# Reading a minibinder's interface with slr1840

The starting design is a helical minibinder of 116 residues that lays its first helix against slr1840, an uncharacterized protein from Synechocystis sp., with helices 2 and 4 adding support. Every structure and binding outcome here is computed, and nothing is measured.

Target sequence: MRQILIAPDSFKGTLSAGEVCQIALDVLAPEFDCVAHPLADGGEGTLEAIANNLDGQWQTVRVQGPLPDQTVDACYLWLPQEETAVIEMARASGLPLVPVGEHNPEIATSYGTGELITHAARRGAKQIQLAIGGSATNDAGLGLLMALGWQFLDSQGQSVGWGGQALGKVAEIIPPVLNAFPQVTVLCDVTNPFYGANGAAQVYAPQKGADPAMVQRLDQGLRHFARVVREFDGFEINFPRAGAAGGMGGGVAWALETKIESGFTAIAKLTQLEQAMAGCDLVITGEGCFDHQSPQGKVVGGVLELAKKINKPAIIVAGQCQLSQTVLPNVLKIFSLVGPDMPLEKALQHPQTALKKRLVQVKQYLIQSQN

Starting binder: SSEVAELATLIGFLAKVIFYIAAYLRRLAEKRGDPELKDAADKLRELAYRIRDLAEKFEETGNPEYLKQVAELVEEVAELIDEVLELAEKTGDPRLARFAEQLAENIEMLAERLEK

The two are predicted to dock like this:
């Protein structure tokens, strides 16, 4: 019996990666031995994808939200066998937690994300996978670090407070007295530096509510903070990826000695994707991609690259796909949900039906290829 | 491995504490015009850079020889703790005494981890 690994991303806006896997199992499992391996890229849905692959315990913690007078119930995934906590910054410090008219990266704080890290450490975590997508903040992780016991003081010896507005006030950095700390790996796919034309403030602060004047203030604050860090221990904070999540990538890399990894790579390692794929004869992967102008997603690209590396054939199922089979020699066939028999509007209205229809075609293709 | 990464992070954090103490001593030296404080600050800062460099090499290679070199530098830091305490008494600065205690605690914690 042919073994098939079902390793999709979510079809964003329509189906979770777990739902995609379940539909594929329902269609294929009577005829094929299928293994579900839902994936994510470090963004929204990451905890759910991991929970579908590993035995985890959801932890809900009341923490500081992005606004100073806001508290939220934020959850993270505790993986006791792996001694690992998986934390999504957006659940504590994310833009969706802020009402649209109140978006303000000058005041939004990452403090609640630091509180989640503290909780995970007390739970016994030796490792933390920190997904930093979807943040409301431009504070370089100052709030997070303050929750961990760091002090950032102005020229008067007073706390600089929270938010992106605090960055330009920093005159003195006092590290905490920490005896032990879990290893933190930041999951990040953007390459933006800390400050400058392509930096955190210039590129990302507008979508977090910053007008042009605020963008300039935030960028100057990041530049000032970079100078203070250099004076502190010589660390050059303005490197690629440091601008992720409003400067969080740089701030925690400096302060916590973190590594920055792609979200897909970290999730693939944690869930042992390579071992699962090596045990299968064929991989089916896919993504939503309904606007057809999106580049190949990180999950699909990563799955295909791994499949090529270990010589496994692949099938792609996507909302609309612009890839050529000749560019990807290990891809047997590409199935698009949208086509003459399934217009875009119907596929968006009935995504489960559209996916099931294409998976039936995948099944027929596989049965015919066995003969 | 995770143990290599944990030790490297702890060593890197020790360097950050030393960097902070060195910066404080340098500011105090400038305020008082005291070359003895400046010399202590320069020594600590140099040791912090060397410790951080070794932590990076250890993390990259896993080679325990780098841990032996860290232990030698930590002994130099421990000797400077006594100098920092003497400077605290001389200057009357209570923060230097706290810094010496903080440094000693971090050194002891690192030594326990290195025994494993």
């Amino acid at each position: 019996m042919r073994q098939i690994l079902i390793a999709p991303d979510s079809f964003k806006g329509t189906l979770s990666a777990g739902e995609v896997c379940q539909i594929a199992l329902d269609v294929l499992a009577p005829e094929f031995d299928c293994v579900a391996h839902p994936l994510a890229d470090g963004g929204e849905g990451t905890l759910e994808a991991i929970a579908n692959n590993l035995d985890g315990q959801w932890q809900t913690v009341r923490v500081q939200g992005p606004l100073p007078d806001q508290t939220v119930d934020a959850c993270y995934l505790w993986l006791p066998q792996e001694e690992t906590a998986v934390i999504e910054m957006a659940r504590a410090s994310g833009l969706p937690l802020v009402p649209v008219g109140e978006h303000n990266p000058e005041i939004a704080t990452s403090y609640g994300t630091g509180e989640l890290i503290t909780h995970a450490a007390r739970r016994g975590a030796k490792q933390i996978q920190l997904a930093i997508g979807g943040s409301a903040t431009n504070d370089a992780g100052l709030g997070l670090l303050m929750a961990l016991g760091w002090q950032f003081l102005d020229s008067q010896g007073q706390s600089v407070g929270w938010g992106g507005q605090a960055l330009g006030k920093v005159a003195e950095i006092i590290p905490p007295v920490l005896n032990a700390f879990p290893q933190v790996t930041v999951l990040c796919d953007v390459t933006n530096p800390f400050y400058g034309a392509n930096g955190a403030a210039q590129v990302y602060a507008p979508q977090k509510g910053a007008d042009p004047a605020m963008v300039q203030r935030l960028d100057q604050g990041l530049r000032h903070f970079a100078r203070v860090v250099r004076e502190f221990d010589g660390f050059e904070i303005n490197f690629p990826r440091a601008g992720a999540a409003g400067g969080m990538g740089g701030g925690v890399a400096w302060a916590l000695e973190t590594k920055i990894e792609s979200g897909f790579t970290a999730i693939a390692k944690l869930t042992q994707l390579e071992q699962a794929m090596a045990g299968c004869d064929l991989v089916i992967t896919g993504e939503g991609c309904f606007d057809h102008q999106s580049p190949q997603g990180k999950v699909v690209g990563g799955v295909l690259e791994l499949a090529k590396k270990i010589n496994k054939p692949a099938i792609i199922v996507a909302g609309q796909c612009q890839l050529s089979q000749t560019v990807l020699p290990n891809v047997l066939k590409i199935f698009s949900l949208v086509g003459p028999d399934m217009p875009l509007e119907k596929a968006l209205q009935h995504p489960q039906t559209a996916l099931k229809k294409r998976l039936v075609q995948v099944k027929q293709y596989l049965i015919q290829s066995q003969n | 491995s995770s143990e290599v990464a944990e030790l490297a992070t702890l060593i890197g954090f020790l360097a950050k504490v030393i960097f902070y103490i060195a910066a404080y001593l340098r500011r105090l030296a400038e305020k008082r015009g005291d070359p003895e404080l400046k010399d202590a600050a320069d020594k600590l800062r140099e040791l912090a850079y060397r410790i951080r460099d070794l932590a990076e090499k250890f993390e990259e290679t896993g080679n325990p020889e780098y841990l032996k070199q860290v232990a030698e530098l930590v002994e130099e830091v421990a000797e400077l703790i006594d100098e920092v305490l003497e400077l605290a008494e001389k200057t009357g600065d209570p923060r230097l005494a706290r810094f010496a205690e903080q440094l000693a605690e971090n050194i002891e914690m690192l030594a326990e981890r290195l025994e494993k």

On binder helix 1, Phe13, Lys16, Phe19 and Tyr20 cover a largely hydrophobic target patch that includes Trp150, Pro175 and Phe232. Nearby, binder arginines form salt bridges with the target's Glu172 and Asp233.

Each step makes replacements in the parent sequence, meaning the best binder so far, and is judged against it.

## 1. T9L and F19W

Binder Thr9 hydrogen-bonds to target Gln183 and rests against Glu257, while binder Phe19 lies on target Phe232 and Asp233. T9L with F19W: keep or toss, binding-wise?

Result: Toss; predicted binding worsens sharply. No reliable bound arrangement emerges. Tryptophan may be too bulky here, but the two replacements cannot be judged separately.

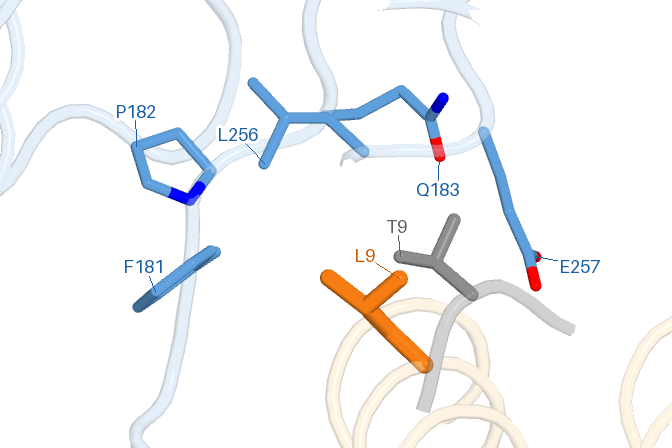
T9L near target Phe181, Gln183 and Glu257, with the old side chain gray, the new one orange and target residues blue. Here and below, any dashes link polar atoms that lie close in one sampled model; the text counts only contacts that most of the models share.

## 2. T9L and K16I

The same Thr9 replacement now accompanies one at binder Lys16, which touches target Trp150, Phe232, Trp254 and Ala255. Its charged tip pairs with target Asp233 and Glu257 and hydrogen-bonds to the Trp254 backbone. Do T9L and K16I make this a weaker binder?

Result: Yes, far weaker in the prediction, and its placement becomes uncertain. Isoleucine cannot supply lysine's salt bridges or side-chain hydrogen bond, a plausible cause.

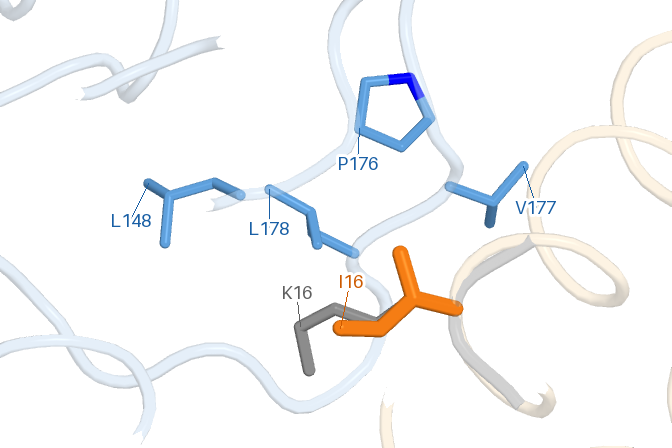
K16I near target Leu148, Pro176 and Leu178, with the old binder overlaid on the new pose.

## 3. T9F and L10Q

Binder Thr9 still sits by target Gln183 and Glu257, and its helix neighbor Leu10 only grazes target Asn179. Is the T9F and L10Q variant worth pursuing?

Result: Yes, it is predicted to bind better and becomes the parent sequence. Phe9 settles against target Phe181, Leu256 and Glu257, while Gln10 stays peripheral. The added hydrophobic contact may outweigh losing both the threonine's hydrogen bond and binder Lys16's salt bridge to target Glu257.

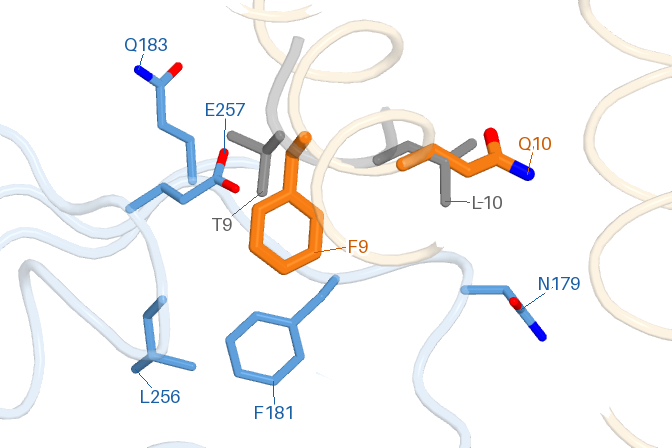
T9F and L10Q beside target Asn179, Phe181, Leu256 and Glu257.

## 4. F9T and K16D

F9T removes the ring lying against target Phe181 and Leu256, and K16D reverses the charge facing target Asp233. Keep or toss this pair?

Result: Toss; modelled binding worsens. The binder docks differently, with Asp16 touching target Pro240 and pairing with Arg241, while binder Thr9 finds no lasting partner. Repulsion from target Asp233 may encourage the move.

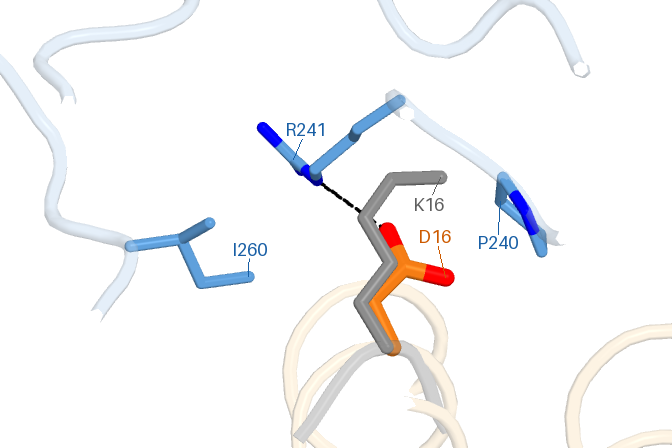
K16D with target Pro240, Arg241 and Ile260, the old binder superimposed on the new pose.

## 5. F9T and N106Y

Binder Phe9, against target Phe181 and Leu256, again becomes threonine. On helix 4, Asn106, which brushes target Asn179, becomes tyrosine. Do F9T and N106Y weaken binding?

Result: Yes, predicted binding is much weaker, with no convincing complex. Lost packing at position 9 and crowding by the tyrosine are both possible reasons.

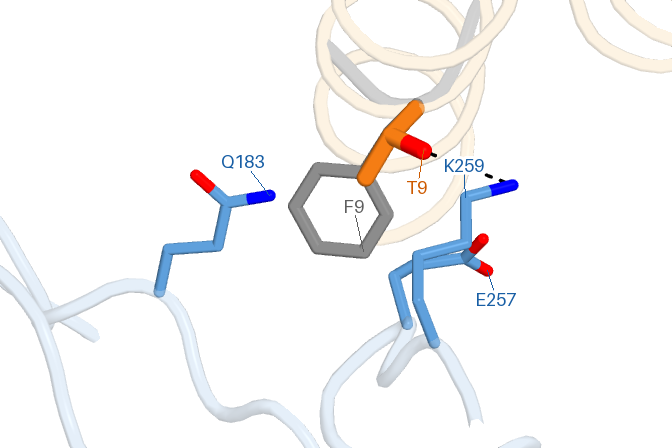
F9T near target Gln183, Glu257 and Lys259, with the old binder fitted onto the new pose.

## 6. V17M and F19R

On helix 1, Val17 hardly reaches target Pro175, whereas Phe19 covers target Phe232 and Asp233. Is V17M with F19R worth pursuing?

Result: No, it is expected to bind worse. Arg19 hydrogen-bonds to the target's Asp233 backbone, and Met17 skims target Pro176. The binder shifts, gaining contacts around target Ala180 to Pro182, but Phe9 leaves target Phe181 and Leu256, and Phe13 leaves target Trp150. The gains apparently fail to repay the lost aromatic packing.

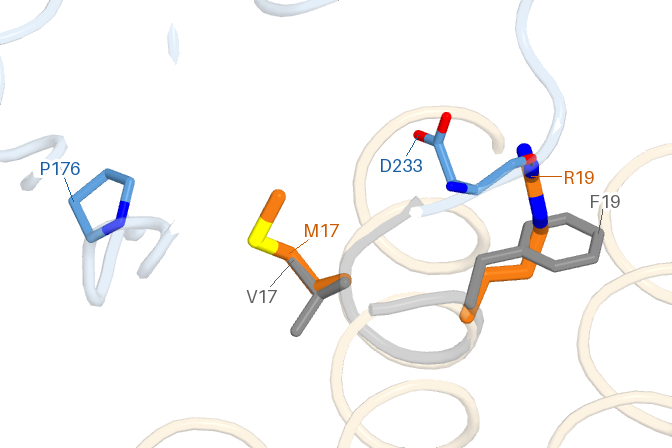
F19R and V17M with target Pro176 and Asp233, the old binder overlaid on the new pose.

## 7. F9L and M109Q

Binder Phe9 contacts target Phe181, Leu256 and Glu257, while Met109 on helix 4 leans on target Asn179. F9L with M109Q: keep or toss?

Result: Keep; predicted binding improves greatly, making this the parent sequence. Leu9 rests on target Glu257, Gln109 just reaches target Asn179, and binder Tyr20 gains packing and a hydrogen bond with target Glu172. That bond may help, but the replaced residues' own contacts do not explain so large a gain.

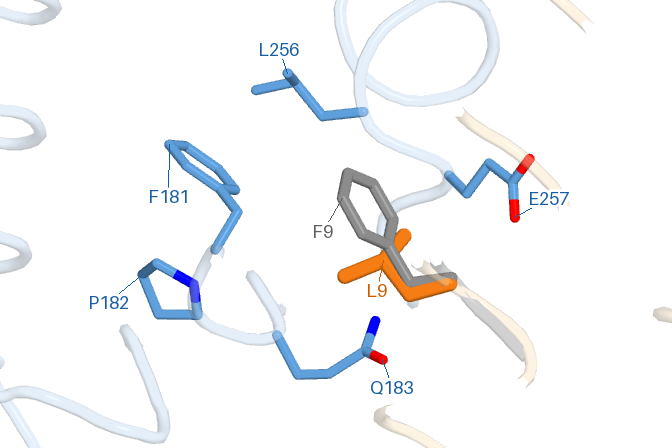
F9L among target Phe181, Gln183, Leu256 and Glu257.

## 8. Y20D and N106I

Besides bonding to target Glu172, binder Tyr20 spreads over target Ile174, Pro175 and Phe232. Binder Asn106 lightly touches target Val177 and Asn179. Do Y20D and N106I make a weaker binder?

Result: Yes, much weaker by prediction, with no dependable docking. Aspartate removes a broad ring and brings negative charge near target Glu172, which probably hurts, although N106I may contribute.

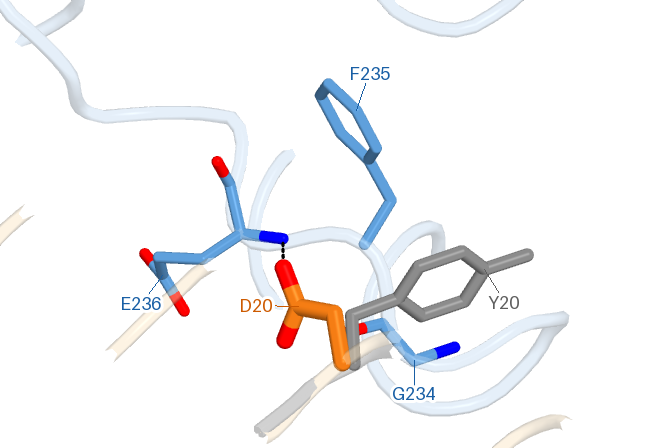
Y20D near target Gly234, Phe235 and Glu236, with the old binder aligned to the new pose.

## 9. K16Y and A23F

Binder Lys16 lies among the target's aromatic residues and pairs with its Asp233. Farther along helix 1, Ala23 has no consistent target contact. Is K16Y with A23F worth pursuing?

Result: No, computed binding is far worse, and the binder's position is unresolved. The likelier culprit is tyrosine, which puts a bulky neutral ring in place of a flexible, charged chain.

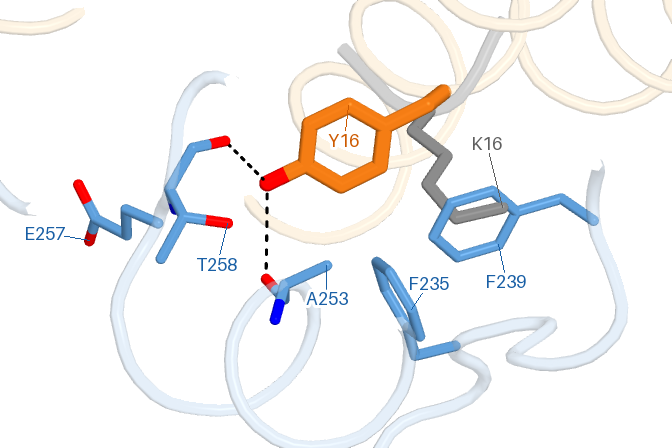
K16Y near target Phe235, Phe239 and Glu257, with the old binder laid over the new pose.

## 10. A23F and R95N

A23F again enlarges the binder's unengaged alanine, while R95N removes a helix 4 arginine that forms a salt bridge with target Glu172. Keep or toss?

Result: Either. Predicted binding is about the same, so the parent sequence stays. Phe23 meets target Glu172 while Asn95 disengages. The binder also gains contacts with target Gln183 and Asn179, and its Lys16 loses touch with target Phe232. Gains and losses may cancel.

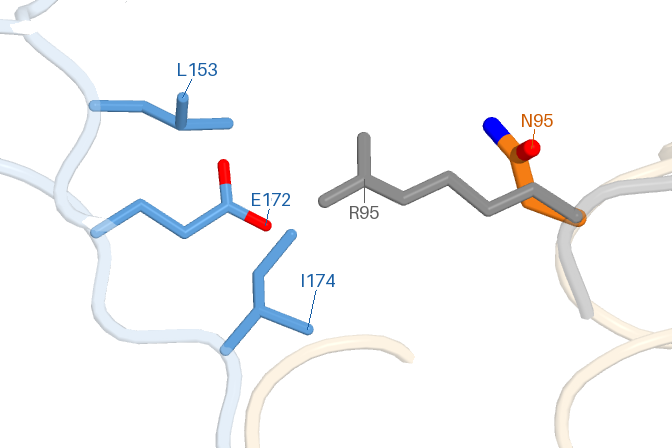
R95N beside target Leu153, Glu172 and Ile174.

## 11. A5F and A23W

Toward opposite ends of helix 1, Ala5 scarcely meets target Gln183 and Ala23 lacks a steady partner. Do A5F and A23W weaken binding?

Result: No, predicted binding is slightly stronger, and this becomes the parent sequence. Phe5 lies against target Gln183 and Lys259, and Trp23 against target Glu172. Binder Tyr20 also reaches target Ile173. The rings probably add useful coverage, perhaps partly offset by binder Glu59 approaching the like-charged target Glu257.

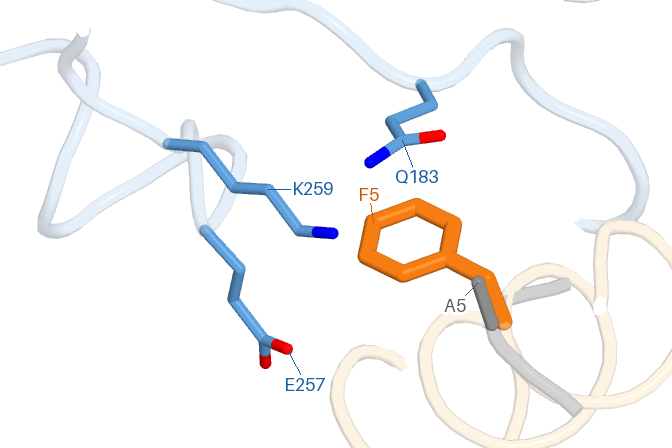
A5F beside target Gln183, Glu257 and Lys259.

## 12. K16V

Binder Lys16 still nestles against target Trp150, Phe232 and Ala255, bonding to Asp233 and the Trp254 backbone. Is K16V alone worth pursuing?

Result: No, it is predicted to bind far worse, without a trustworthy bound structure. This time the loss belongs to one replacement. Valine is hydrophobic but short and uncharged, suggesting that the site needs lysine's reach and positive tip.

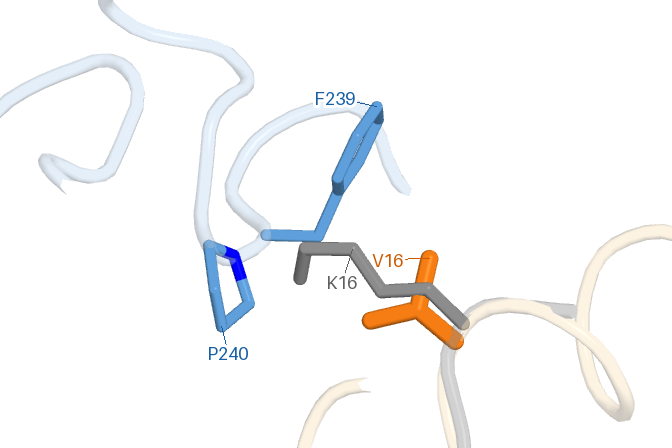
K16V near target Phe239 and Pro240, with the old binder superimposed on the new pose.

## 13. L9D and R52H

Binder Leu9 now touches target Phe181 and Glu257. Arg52, on helix 2, holds target Asp233 through a salt bridge and a backbone hydrogen bond. L9D with R52H: keep or toss?

Result: Toss; modelled binding falls steeply, and no clear binding mode remains. Aspartate could repel target Glu257, while the shorter, mostly neutral histidine is unlikely to preserve the salt bridge. Either or both could be responsible.

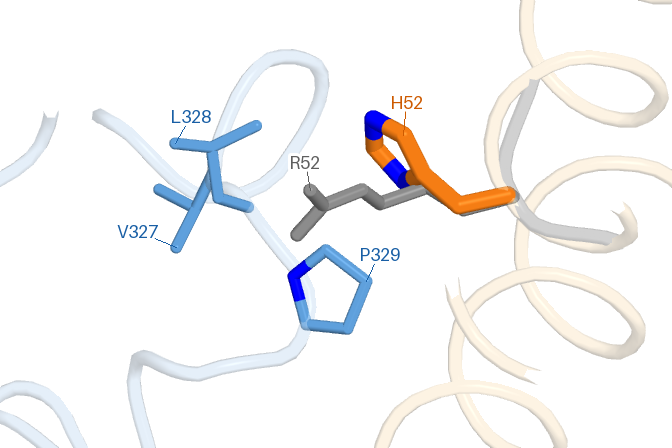
R52H near target Val327, Leu328 and Pro329, with the old binder overlaid on the new pose.

## 14. R45L and Q109N

Arg45 on binder helix 2 hydrogen-bonds to the backbone of target Glu231 and Phe232, and binder Gln109 now hydrogen-bonds to target Asn179. Do R45L and Q109N make a weaker binder?

Result: No, predicted binding is essentially unchanged, and the parent sequence stays. Asn109 still touches target Asn179, but Leu45 loses steady contact and binder Tyr49 leaves target Asp233. The lost hydrogen bonds may be worth little because water can replace them.

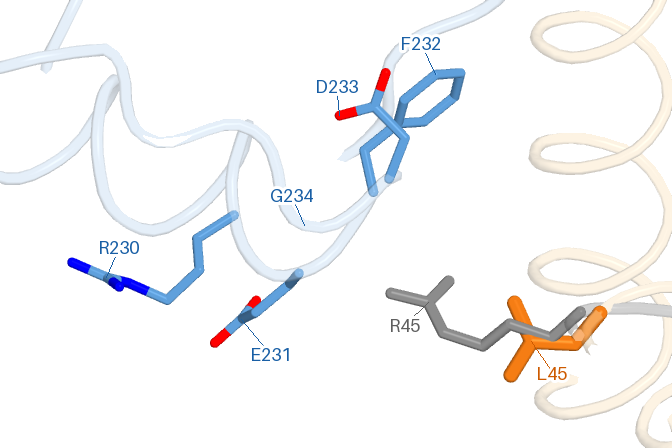
R45L beside target Glu231, Phe232 and Asp233.

## What slr1840 wants from a binder

The best design comes from step 11 and is predicted to bind far better than the start, with a confidently modelled interface. It carries A5F, T9L, L10Q, A23W and M109Q.

Final binder: SSEVFELALQIGFLAKVIFYIAWYLRRLAEKRGDPELKDAADKLRELAYRIRDLAEKFEETGNPEYLKQVAELVEEVAELIDEVLELAEKTGDPRLARFAEQLAENIEQLAERLEK

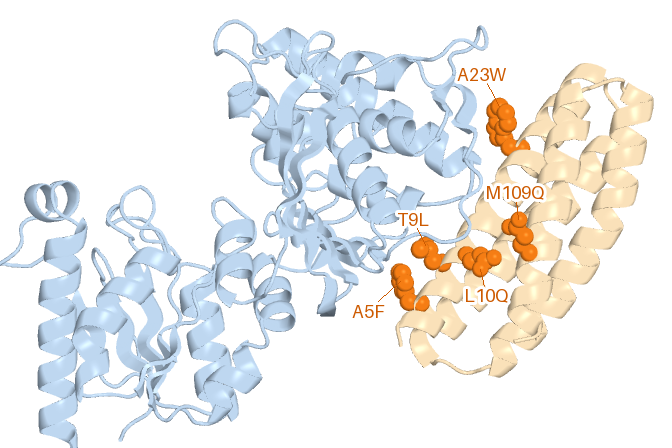
The final complex, with the target pale blue, the binder pale orange and side chains that differ from the start as orange spheres.

The predictions favor an interface carried by binder helix 1 and centered on Lys16, whose long chain lies among target aromatics while its tip reaches Asp233 and the Trp254 backbone. Variants with isoleucine, aspartate, tyrosine or valine there all fare worse, though only valine is tested alone.

The remaining evidence comes from paired replacements. It favors hydrophobic leucine or phenylalanine at binder position 9, phenylalanine at 19, tyrosine at 20 and an arginine at 52 to pair with target Asp233. Aromatic rings at binder positions 5 and 23 together add a little. Glutamine at 109 accompanies a large gain, yet that position, like 45 and 95, tolerates change in the pairing tried.

For predicted binding, the things to avoid are replacing Lys16, disturbing the rings at 19 and 20, and placing acidic side chains at binder positions 9, 16 or 20, each of which already faces an acidic target residue.